The target was methylated-DNA--protein-cysteine methyltransferase: MEDLGSDVDNAEHDEEFFSDIVSCLERYSEGDMSALEDIELDLEGTPPFFRAAWDACRTIPPGETRSYRWLAAEAGSPQAMRAAGQAMARNRFSLIIPCHRVISSDGGLGGYGGGGLGVKARLLQMELDRATSEGVP

The starting design was an 85-residue minibinder: RRRLSPEDARVLFFLYMFFPEQGVSMRYLVDGWRIVDAREEDGIVYITLEDEDGERVEYEMPSEELEKFSYRALRRFIRRARRRR

Co-folded model of the target and the binder:
Amino acid sequence: MEDLGSDVDNAEHDEEFFSDIVSCLERYSEGDMSALEDIELDLEGTPPFFRAAWDACRTIPPGETRSYRWLAAEAGSPQAMRAAGQAMARNRFSLIIPCHRVISSDGGLGGYGGGGLGVKARLLQMELDRATSEGVP
Amino acid sequence: RRRLSPEDARVLFFLYMFFPEQGVSMRYLVDGWRIVDAREEDGIVYITLEDEDGERVEYEMPSEELEKFSYRALRRFIRRARRRR
Repeated sequence: MEDLGSDVDNAEHDEEFFSDIVSCLERYSEGDMSALEDIELDLEGTPPFFRAAWDACRTIPPGETRSYRWLAAEAGSPQAMRAAGQAMARNRFSLIIPCHRVISSDGGLGGYGGGGLGVKARLLQMELDRATSEGVP
Repeated sequence: RRRLSPEDARVLFFLYMFFPEQGVSMRYLVDGWRIVDAREEDGIVYITLEDEDGERVEYEMPSEELEKFSYRALRRFIRRARRRR
């Protein structure tokens, strides 16, 4: 009980770390749409183009959307729309990397791996509603 | 500075989206089990639970029933899994 190993220390540190992330998620759900911007992600092993696409995606403001064509261009390969789509489909950090804000150029939702198109539509609507209710005159 | 792993991000997102009343505290369930993975494949949600001994069980539900998913349903599943032993 007194002299616990590193596994116990890691468990206590893990609990505090996850509590900080939970606080960010709670602030986000209360309308602080920037609450997720500072969460540091373990991106080890991510291919360079996927990393660039995820970085570009993370710049899309809540309540806005961008096309897969825009994403490919911002990731440095304007012709690579299918690869940009793959980067969104393989997003390992749903919500924090806001792939729900990336849509087809014709306005269609495309796909969403974080729970399907119903989840994507719900997230987009929630962010739009909060942007308008938070709107300053 | 500690970084959020993709595995933990997946669990936190699932808890955030699908357990709004309980929040992410479900990660450390009282009965000695915790959620260590959550994924969707072909309209089925799979939730992996791990006990203190490292034994794992997998809970499955149709994605269309996610609004019915609750902390109590998960605890009931855990209790039944223990009784099969």

The site combined target helices bearing Phe17, Phe18, Ile21 and Leu25 with loops around Ile39 to Asp42, Arg92 to Leu95, and Gly114. The binder's N-terminal loop ran along the first of these loops, while its first helix lay across the hydrophobic surface beside it. All structures and outcomes here were computed, and none was checked by experiment.

## Variant 1: Asp37Asn

The first swap, Asp37Asn, replaced a residue on the binder's first strand that had no steady contact with the target. Predicted binding improved greatly, and this became the parent sequence. Asn37 rested against target Glu15. Elsewhere, binder Glu21 gained a salt bridge to target Arg122, and binder Arg27 reached target Ser19 and Val22. Removing a negative charge probably let the strand settle beside an acidic part of the target.

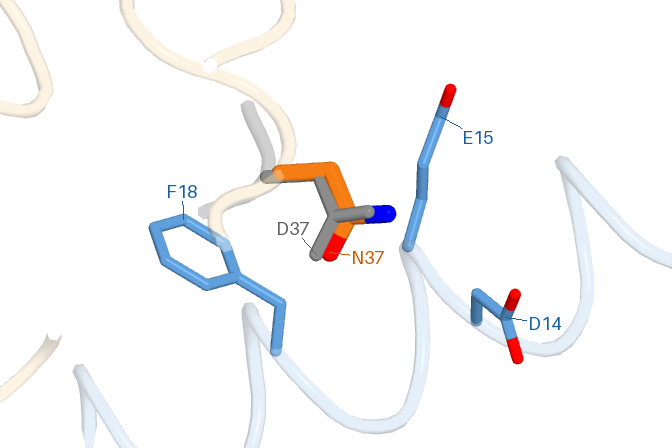
Asp37Asn with the old binder laid onto the new pose, showing the old side chain in gray, the new one in orange, and target Asp14, Glu15 and Phe18 in blue. In every panel, a dashed line is a polar contact in that particular model; the text follows the consensus of the predictions, so the two can differ.

## Variant 2: Arg3Lys and Ala38Val

Arg3Lys changed a loop residue lying along target Glu40, Leu41 and Asp42, and Ala38Val changed a first-strand residue touching target Phe18. The calculation strongly disfavored the pair. Lys3 kept the arginine's contacts, but Val38 lost Phe18, and the contacts just gained by binder Glu21 and Arg27 disappeared. The branched valine seemed the likelier cause, although neither swap was tested alone.

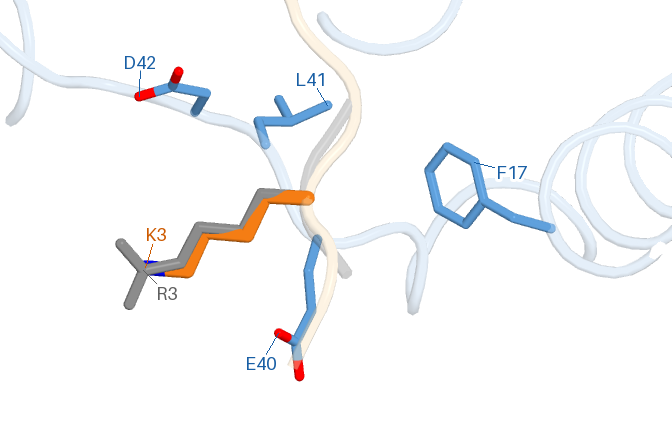
Arg3Lys beside target Phe17, Glu40, Leu41 and Asp42.

## Variant 3: Pro6Ile and Leu12Ile

Pro6Ile and Leu12Ile both fell in the first helix, where the proline had touched target Arg92 and Phe93, and the leucine target Phe18 and Ile21. This variant was predicted to bind far worse. It could not be placed reliably on the target, so its contacts were unreadable. Isoleucine branches close to the backbone, which may have disturbed either the start of the helix or its packing face.

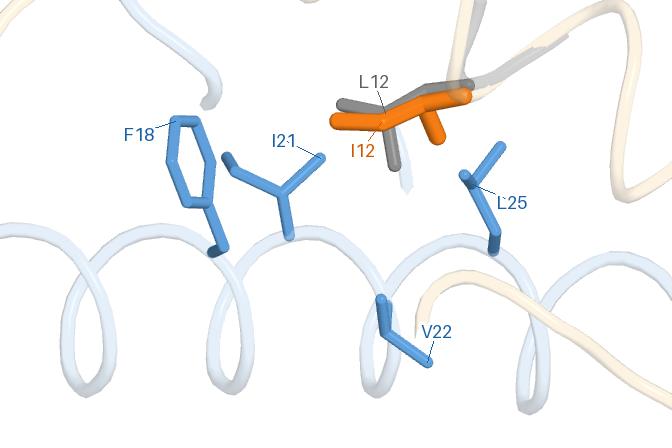
Leu12Ile with target Phe18, Ile21, Val22 and Leu25.

## Variant 4: Phe13Tyr and Pro20Arg

Phe13Tyr added a hydroxyl to a helix residue lying against target Ser94, Leu95 and Gly114, while Pro20Arg replaced a proline with no steady partner. The modelled interaction got stronger, and both swaps were carried forward. Tyr13 kept the ring's packing and added hydrogen bonds to target Tyr112 and the Gly114 backbone. Arg20 only grazed target Ser29 and Met126, and binder Ser25 gained a hydrogen bond to target Glu26. The benefit could have come from the new bonds or from relieving the helix of a proline.

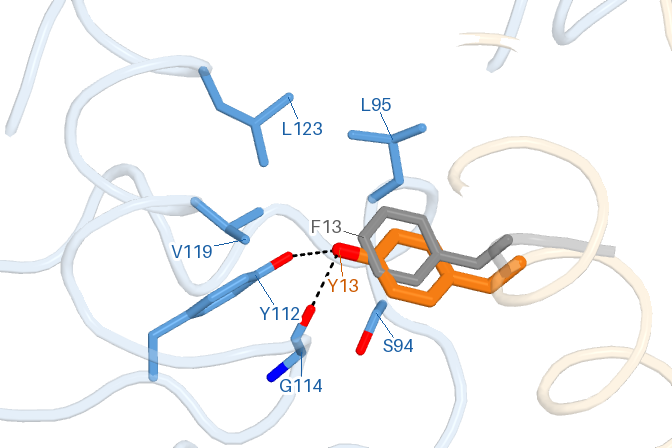
Phe13Tyr among target Ser94, Leu95, Tyr112 and Gly114.

## Variant 5: Glu7Tyr

Glu7Tyr replaced a helix glutamate that formed a salt bridge with target Arg92. Predicted binding was essentially unchanged, and the parent sequence was kept. Tyr7 made only glancing contact with the arginine, suggesting that the salt bridge contributed little, as is common for ion pairs exposed to water.

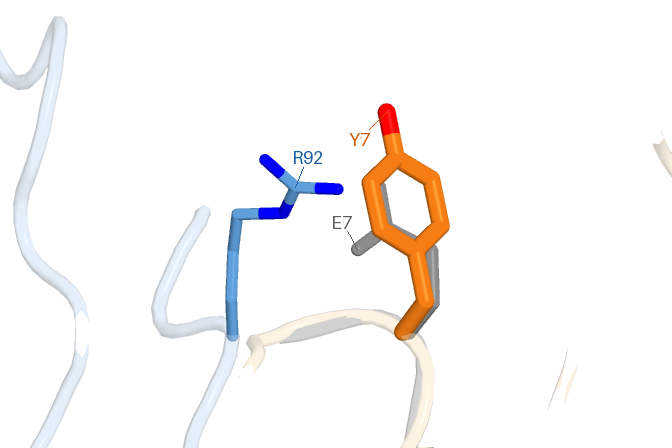
Glu7Tyr next to target Arg92.

## Variant 6: Ala38Leu and Arg56Glu

Ala38Leu enlarged the residue against target Phe18, and Arg56Glu reversed a third-strand charge that had paired with target Glu15. The modelled interaction became much weaker. Neither new side chain held a steady contact, and binder Met26 also came away from target Phe18. Repulsion from Glu15 and a poor fit for leucine were both plausible causes.

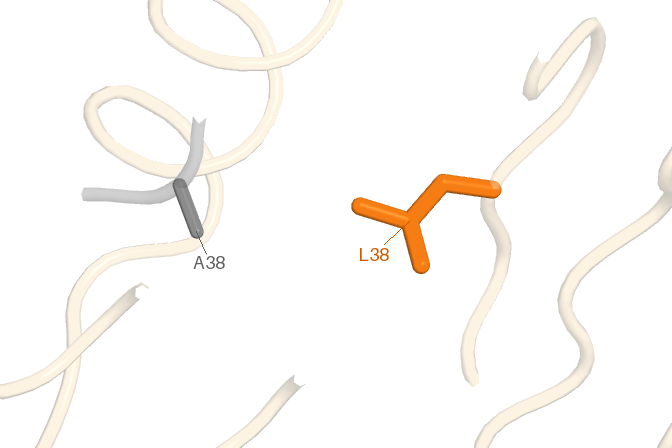
Ala38Leu with the old binder laid onto the new pose and no target residue near enough to draw.

## Variant 7: Tyr16Met

Tyr16Met removed a helix ring that sat against target Leu25 and Leu95 and hydrogen-bonded to target Ser29. Predicted binding was reduced. Met16 still reached both leucines, but the hydrogen bond was gone, as was the salt bridge from binder Glu21 to target Arg122. This spot apparently suited a rigid ring with a polar tip better than a flexible hydrophobic chain.

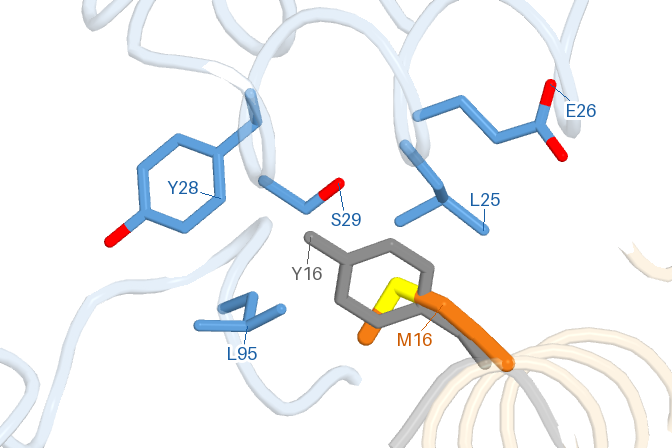
Tyr16Met with target Leu25, Tyr28, Ser29 and Leu95.

## Variant 8: Ala9Ser and Tyr13Phe

Ala9Ser added a hydroxyl to the helix residue facing target Phe93, while Tyr13Phe took one from the residue bonded to target Tyr112 and Gly114. The calculation had no clear preference, so the parent sequence stayed. Ser9 still met Phe93, and Phe13 kept its packing without the hydrogen bonds. Unless the serine compensated, those bonds mattered little, which hinted that Pro20Arg had contributed to the earlier gain.

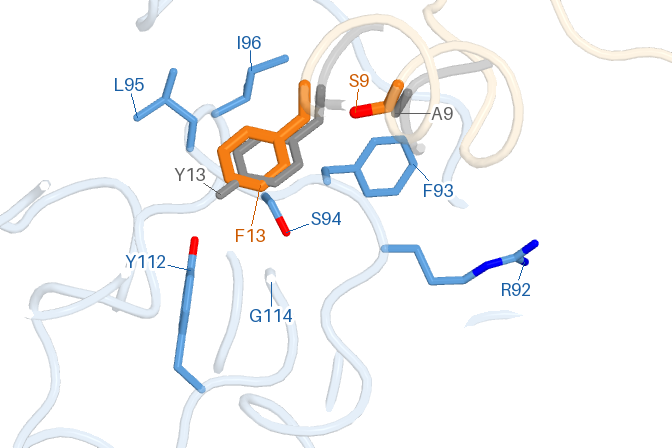
Tyr13Phe and Ala9Ser with target Phe93, Ser94, Leu95, Tyr112 and Gly114.

## Variant 9: Asn37Thr and Ala38Tyr

Asn37Thr and Ala38Tyr altered neighbours on the first strand. In the parent sequence, the asparagine lightly brushed target Asp14 and Phe18, and the alanine sat against Phe18. The pair was predicted to bind worse. Thr37 touched target Glu15 and Tyr38 retained Phe18, but binder Met26 lost that ring and binder Arg27 lost its salt bridge to target Glu26. The bulky tyrosine may have kept its own contact at the expense of that binder loop.

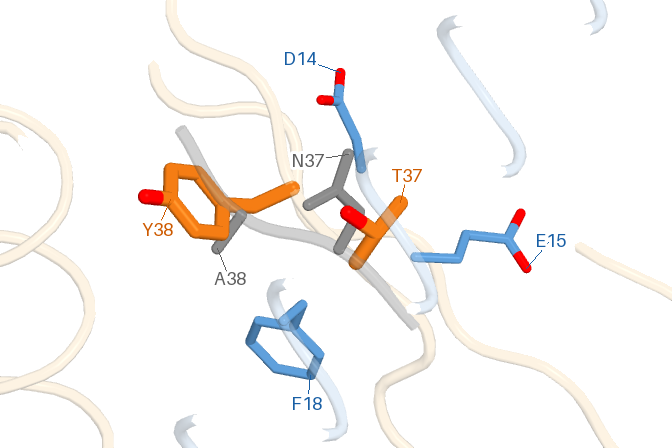
Asn37Thr and Ala38Tyr facing target Asp14, Glu15 and Phe18.

## Variant 10: Leu4His and Ile35Val

Leu4His changed a loop residue nestled among target Phe17, Ile39 and Leu41, with backbone hydrogen bonds to target Glu40 and Asp42. Ile35Val shortened a strand residue touching target Phe18. Predicted binding fell sharply, and no dependable pose emerged. A polar imidazole in the leucine's hydrophobic niche was the more obvious suspect, though the shorter valine could also have cost packing.

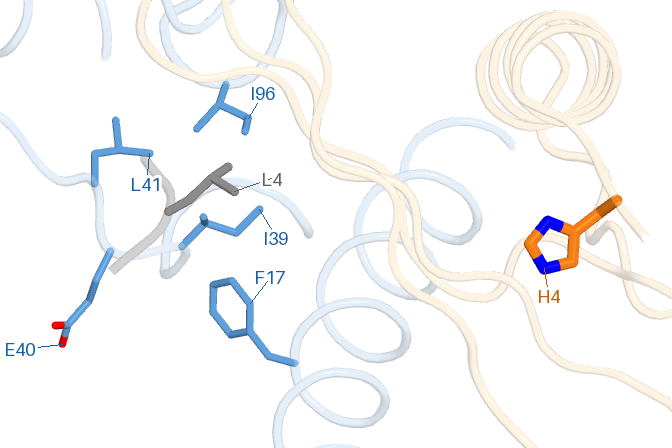
Leu4His laid onto the earlier pose, near target Phe17, Ile39, Leu41 and Ile96.

## Variant 11: Tyr13His and Ala38Glu

Tyr13His put a smaller ring where tyrosine had met target Ser94, Leu95, Tyr112 and Gly114, and Ala38Glu put an acid where alanine had met target Phe18. The combination was heavily disfavored by the calculation, and the binder shifted. His13 kept the bond to the Gly114 backbone but lost Leu95, while Glu38 found no steady partner. Both swaps traded hydrophobic contact for polarity, and the glutamate may also have been repelled by the target's nearby acids.

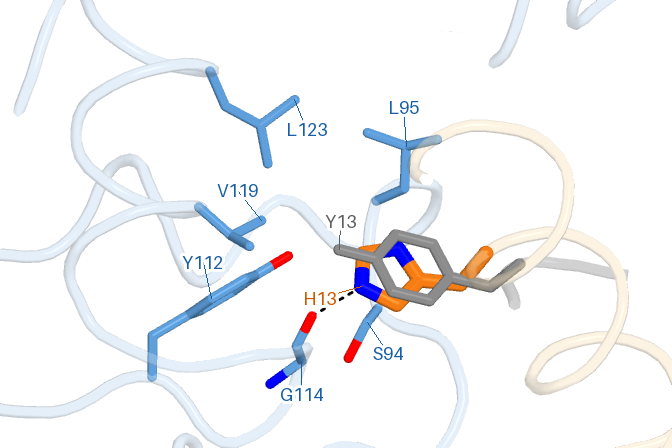
Tyr13His with target Ser94, Leu95, Tyr112 and Gly114.

## Variant 12: Leu12Phe and Glu21Tyr

Leu12Phe enlarged the helix residue touching target Phe18 and Ile21, and Glu21Tyr removed the salt-bridge partner of target Arg122. The modelled interaction weakened. Phe12 kept the leucine's contacts and added target Leu25, but Tyr21 had no steady partner and binder Met26 lost target Phe18. The larger ring may have crowded its neighbours, although its effect could not be separated from that of the lost charge.

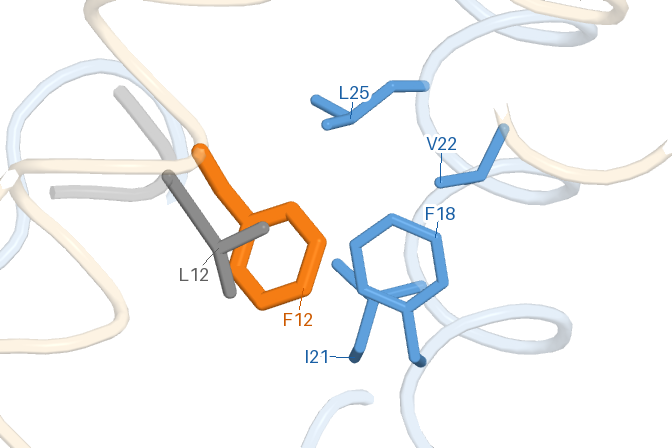
Leu12Phe against target Phe18, Ile21, Val22 and Leu25.

## Variant 13: Ala38Met

Ala38Met, made alone, lengthened the small strand residue resting on target Phe18. The variant was predicted to bind much worse. Met38 made no steady contact, binder Arg27 lost its salt bridge to target Glu26, and binder Tyr16 lost its hydrogen bond to target Ser29. Since even a flexible hydrophobic chain was costly, the strand probably needed a very small residue here to sit close to the target helix.

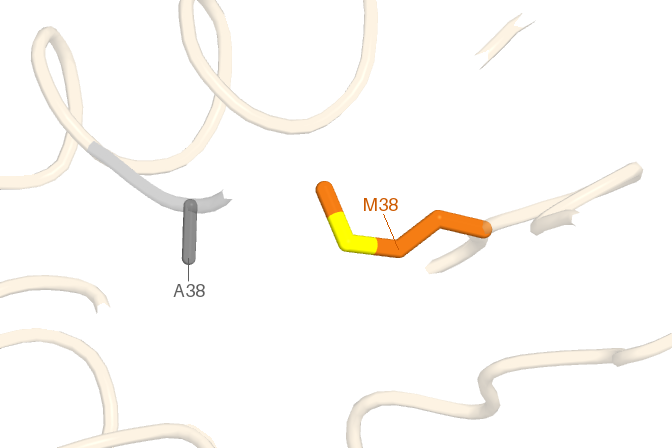
Ala38Met with the old binder overlaid on the new pose and no target residue within drawing range.

## Variant 14: Ala9Arg and Asn37Asp

Ala9Arg replaced the small helix residue against target Phe93, and Asn37Asp restored the original acid where asparagine skimmed target Asp14 and Phe18. Predicted binding was greatly reduced, with no trustworthy placement of the binder. The aspartate undid an earlier gain, and the arginine may have added crowding and repulsion near target Arg92.

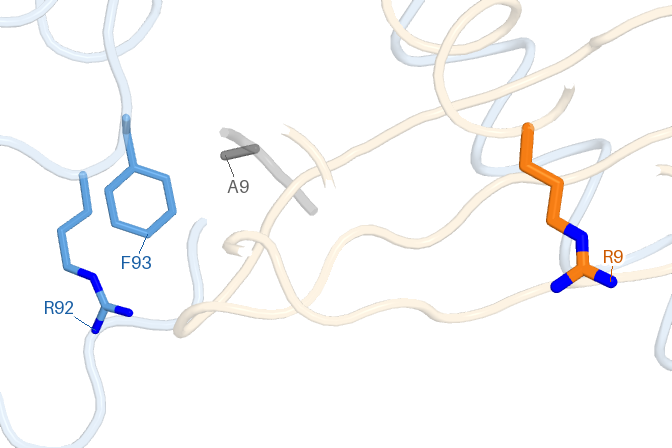
Ala9Arg laid onto the earlier pose, beside target Arg92 and Phe93.

## Variant 15: Val36Phe and Ala38Arg

Val36Phe enlarged a strand residue just within reach of target Glu15 and Phe18, while Ala38Arg replaced the alanine on that same Phe18. The calculation strongly disfavored this variant. The binder moved, with Phe36 meeting target Ala11, Arg38 holding no steady contact, and binder Tyr16 losing target Leu25. Extra bulk on the strand likely pushed the binder out of its earlier seat.

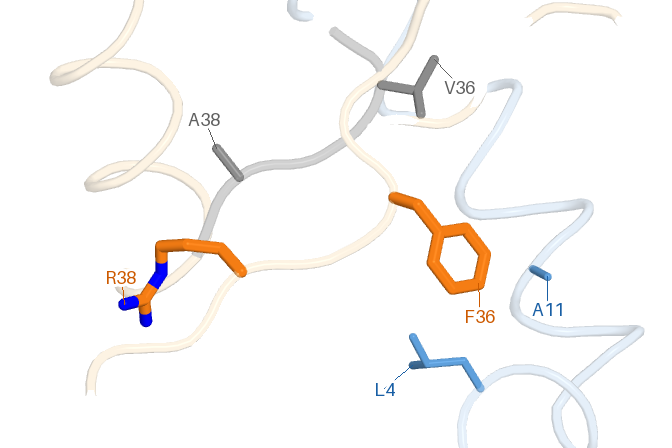
Val36Phe and Ala38Arg with target Leu4 and Ala11, the old binder laid onto the new pose.

## Variant 16: Arg1Gln and Arg2Ala

Arg1Gln and Arg2Ala neutralized the binder's first two side chains. Arg1 had only grazed target Glu40, whereas Arg2 paired with target Asp14 and lay against target Phe17. The modelled interaction got far weaker, and the pose changed. Gln1 had no steady contact, and Ala2 touched target His13 and Phe17 but could form no salt bridge. Positive charge probably helped hold this end against the acidic surface.

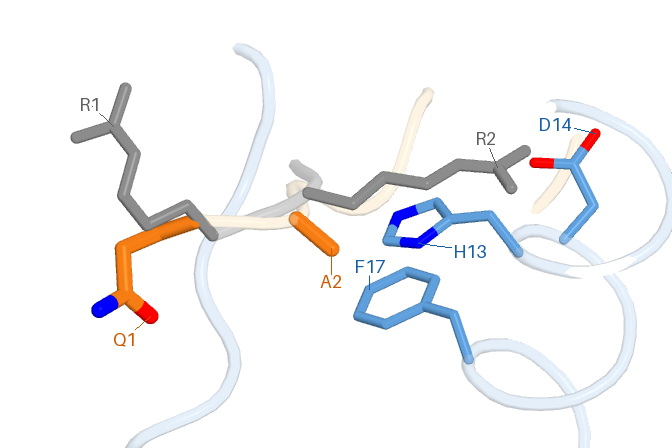
Arg2Ala and Arg1Gln near target His13, Asp14 and Phe17.

## Variant 17: Arg2Lys and Trp33Tyr

Arg2Lys changed the loop residue engaging target Asp14 and Phe17, and Trp33Tyr changed a first-strand residue without steady target contact. The pair was favored by the calculation and entered the parent sequence. Lys2 kept both interactions, and Tyr33 stayed off the interface. Binder Arg27 gained a hydrogen bond to target Ser23, while binder Glu21 lost its salt bridge to target Arg122. These small differences did not explain the gain or show which swap produced it.

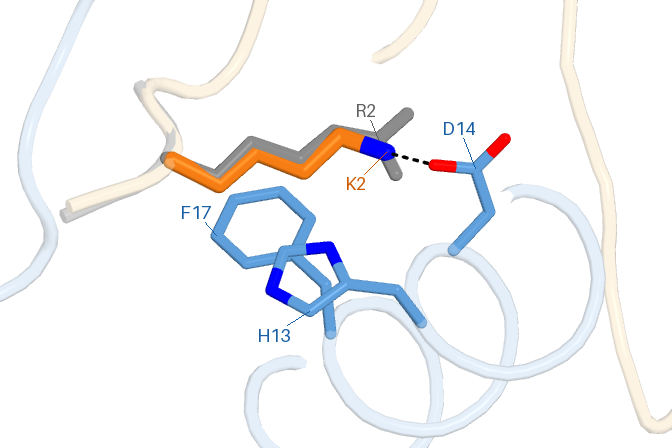
Arg2Lys with target His13, Asp14 and Phe17.

## Variant 18: Leu4Lys and Pro6Trp

Leu4Lys introduced a charge where leucine had fitted among target Phe17, Ile39 and Leu41, and Pro6Trp placed a large ring where proline had met target Arg92 and Phe93. Predicted binding dropped steeply, and the binder had no reliable pose. Burying a lysine would be costly, and tryptophan may have been too large for the start of the helix, so either could have been responsible.

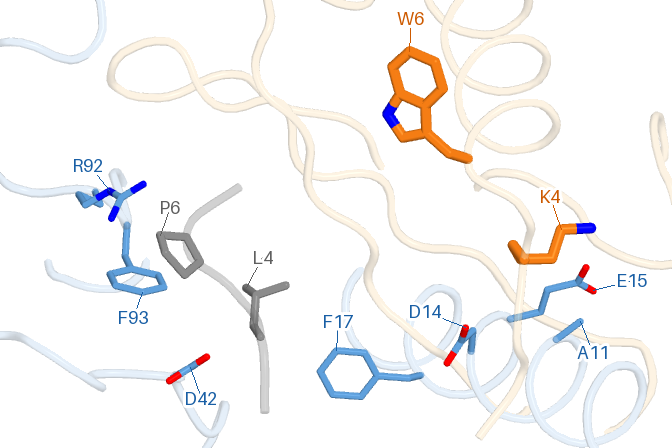
Leu4Lys and Pro6Trp laid onto the earlier pose, with target Phe17, Asp42, Arg92 and Phe93.

## What the target wanted

The best design was variant 17, which carried Arg2Lys, Phe13Tyr, Pro20Arg, Trp33Tyr and Asp37Asn and was predicted to bind far better than the start, with a confidently modelled interface.

Its sequence was: RKRLSPEDARVLYFLYMFFREQGVSMRYLVDGYRIVNAREEDGIVYITLEDEDGERVEYEMPSEELEKFSYRALRRFIRRARRRR

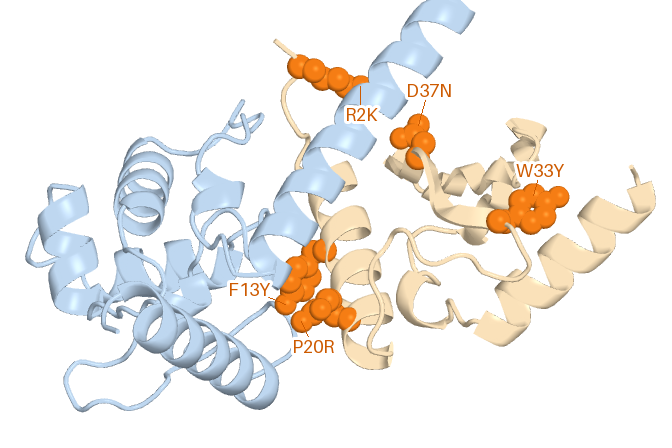
The final complex, with the target in pale blue, the binder in pale orange, and side chains that differ from the start as orange spheres.

In the binder's N-terminal loop, the predictions favored a positive residue at position 2 for target Asp14, and leucine at position 4 among target Phe17, Ile39 and Leu41. Along the helix they favored keeping Pro6 and a small residue at position 9 against target Phe93, and Leu12 against target Phe18 and Ile21. Tyrosine or phenylalanine served at position 13 beside target Leu95, and tyrosine was preferred to methionine at position 16, between target Leu25 and Ser29. Many of these preferences rested on paired swaps and so remained tentative. The salt bridges from binder Glu7 and Glu21 appeared dispensable.

The clearest lessons lay on the first strand, where the predictions favored neutral asparagine over aspartate at position 37 and alanine at position 38, which joined binder Met26 and Ile35 around target Phe18. Binder Arg56 and Arg27 supplied countercharges for target Glu15 and Glu26. The calculations argued against acids facing target Asp14 and Glu15, polar or charged replacements for binder Leu4, and larger side chains at position 38, where every variant tried was predicted to bind worse.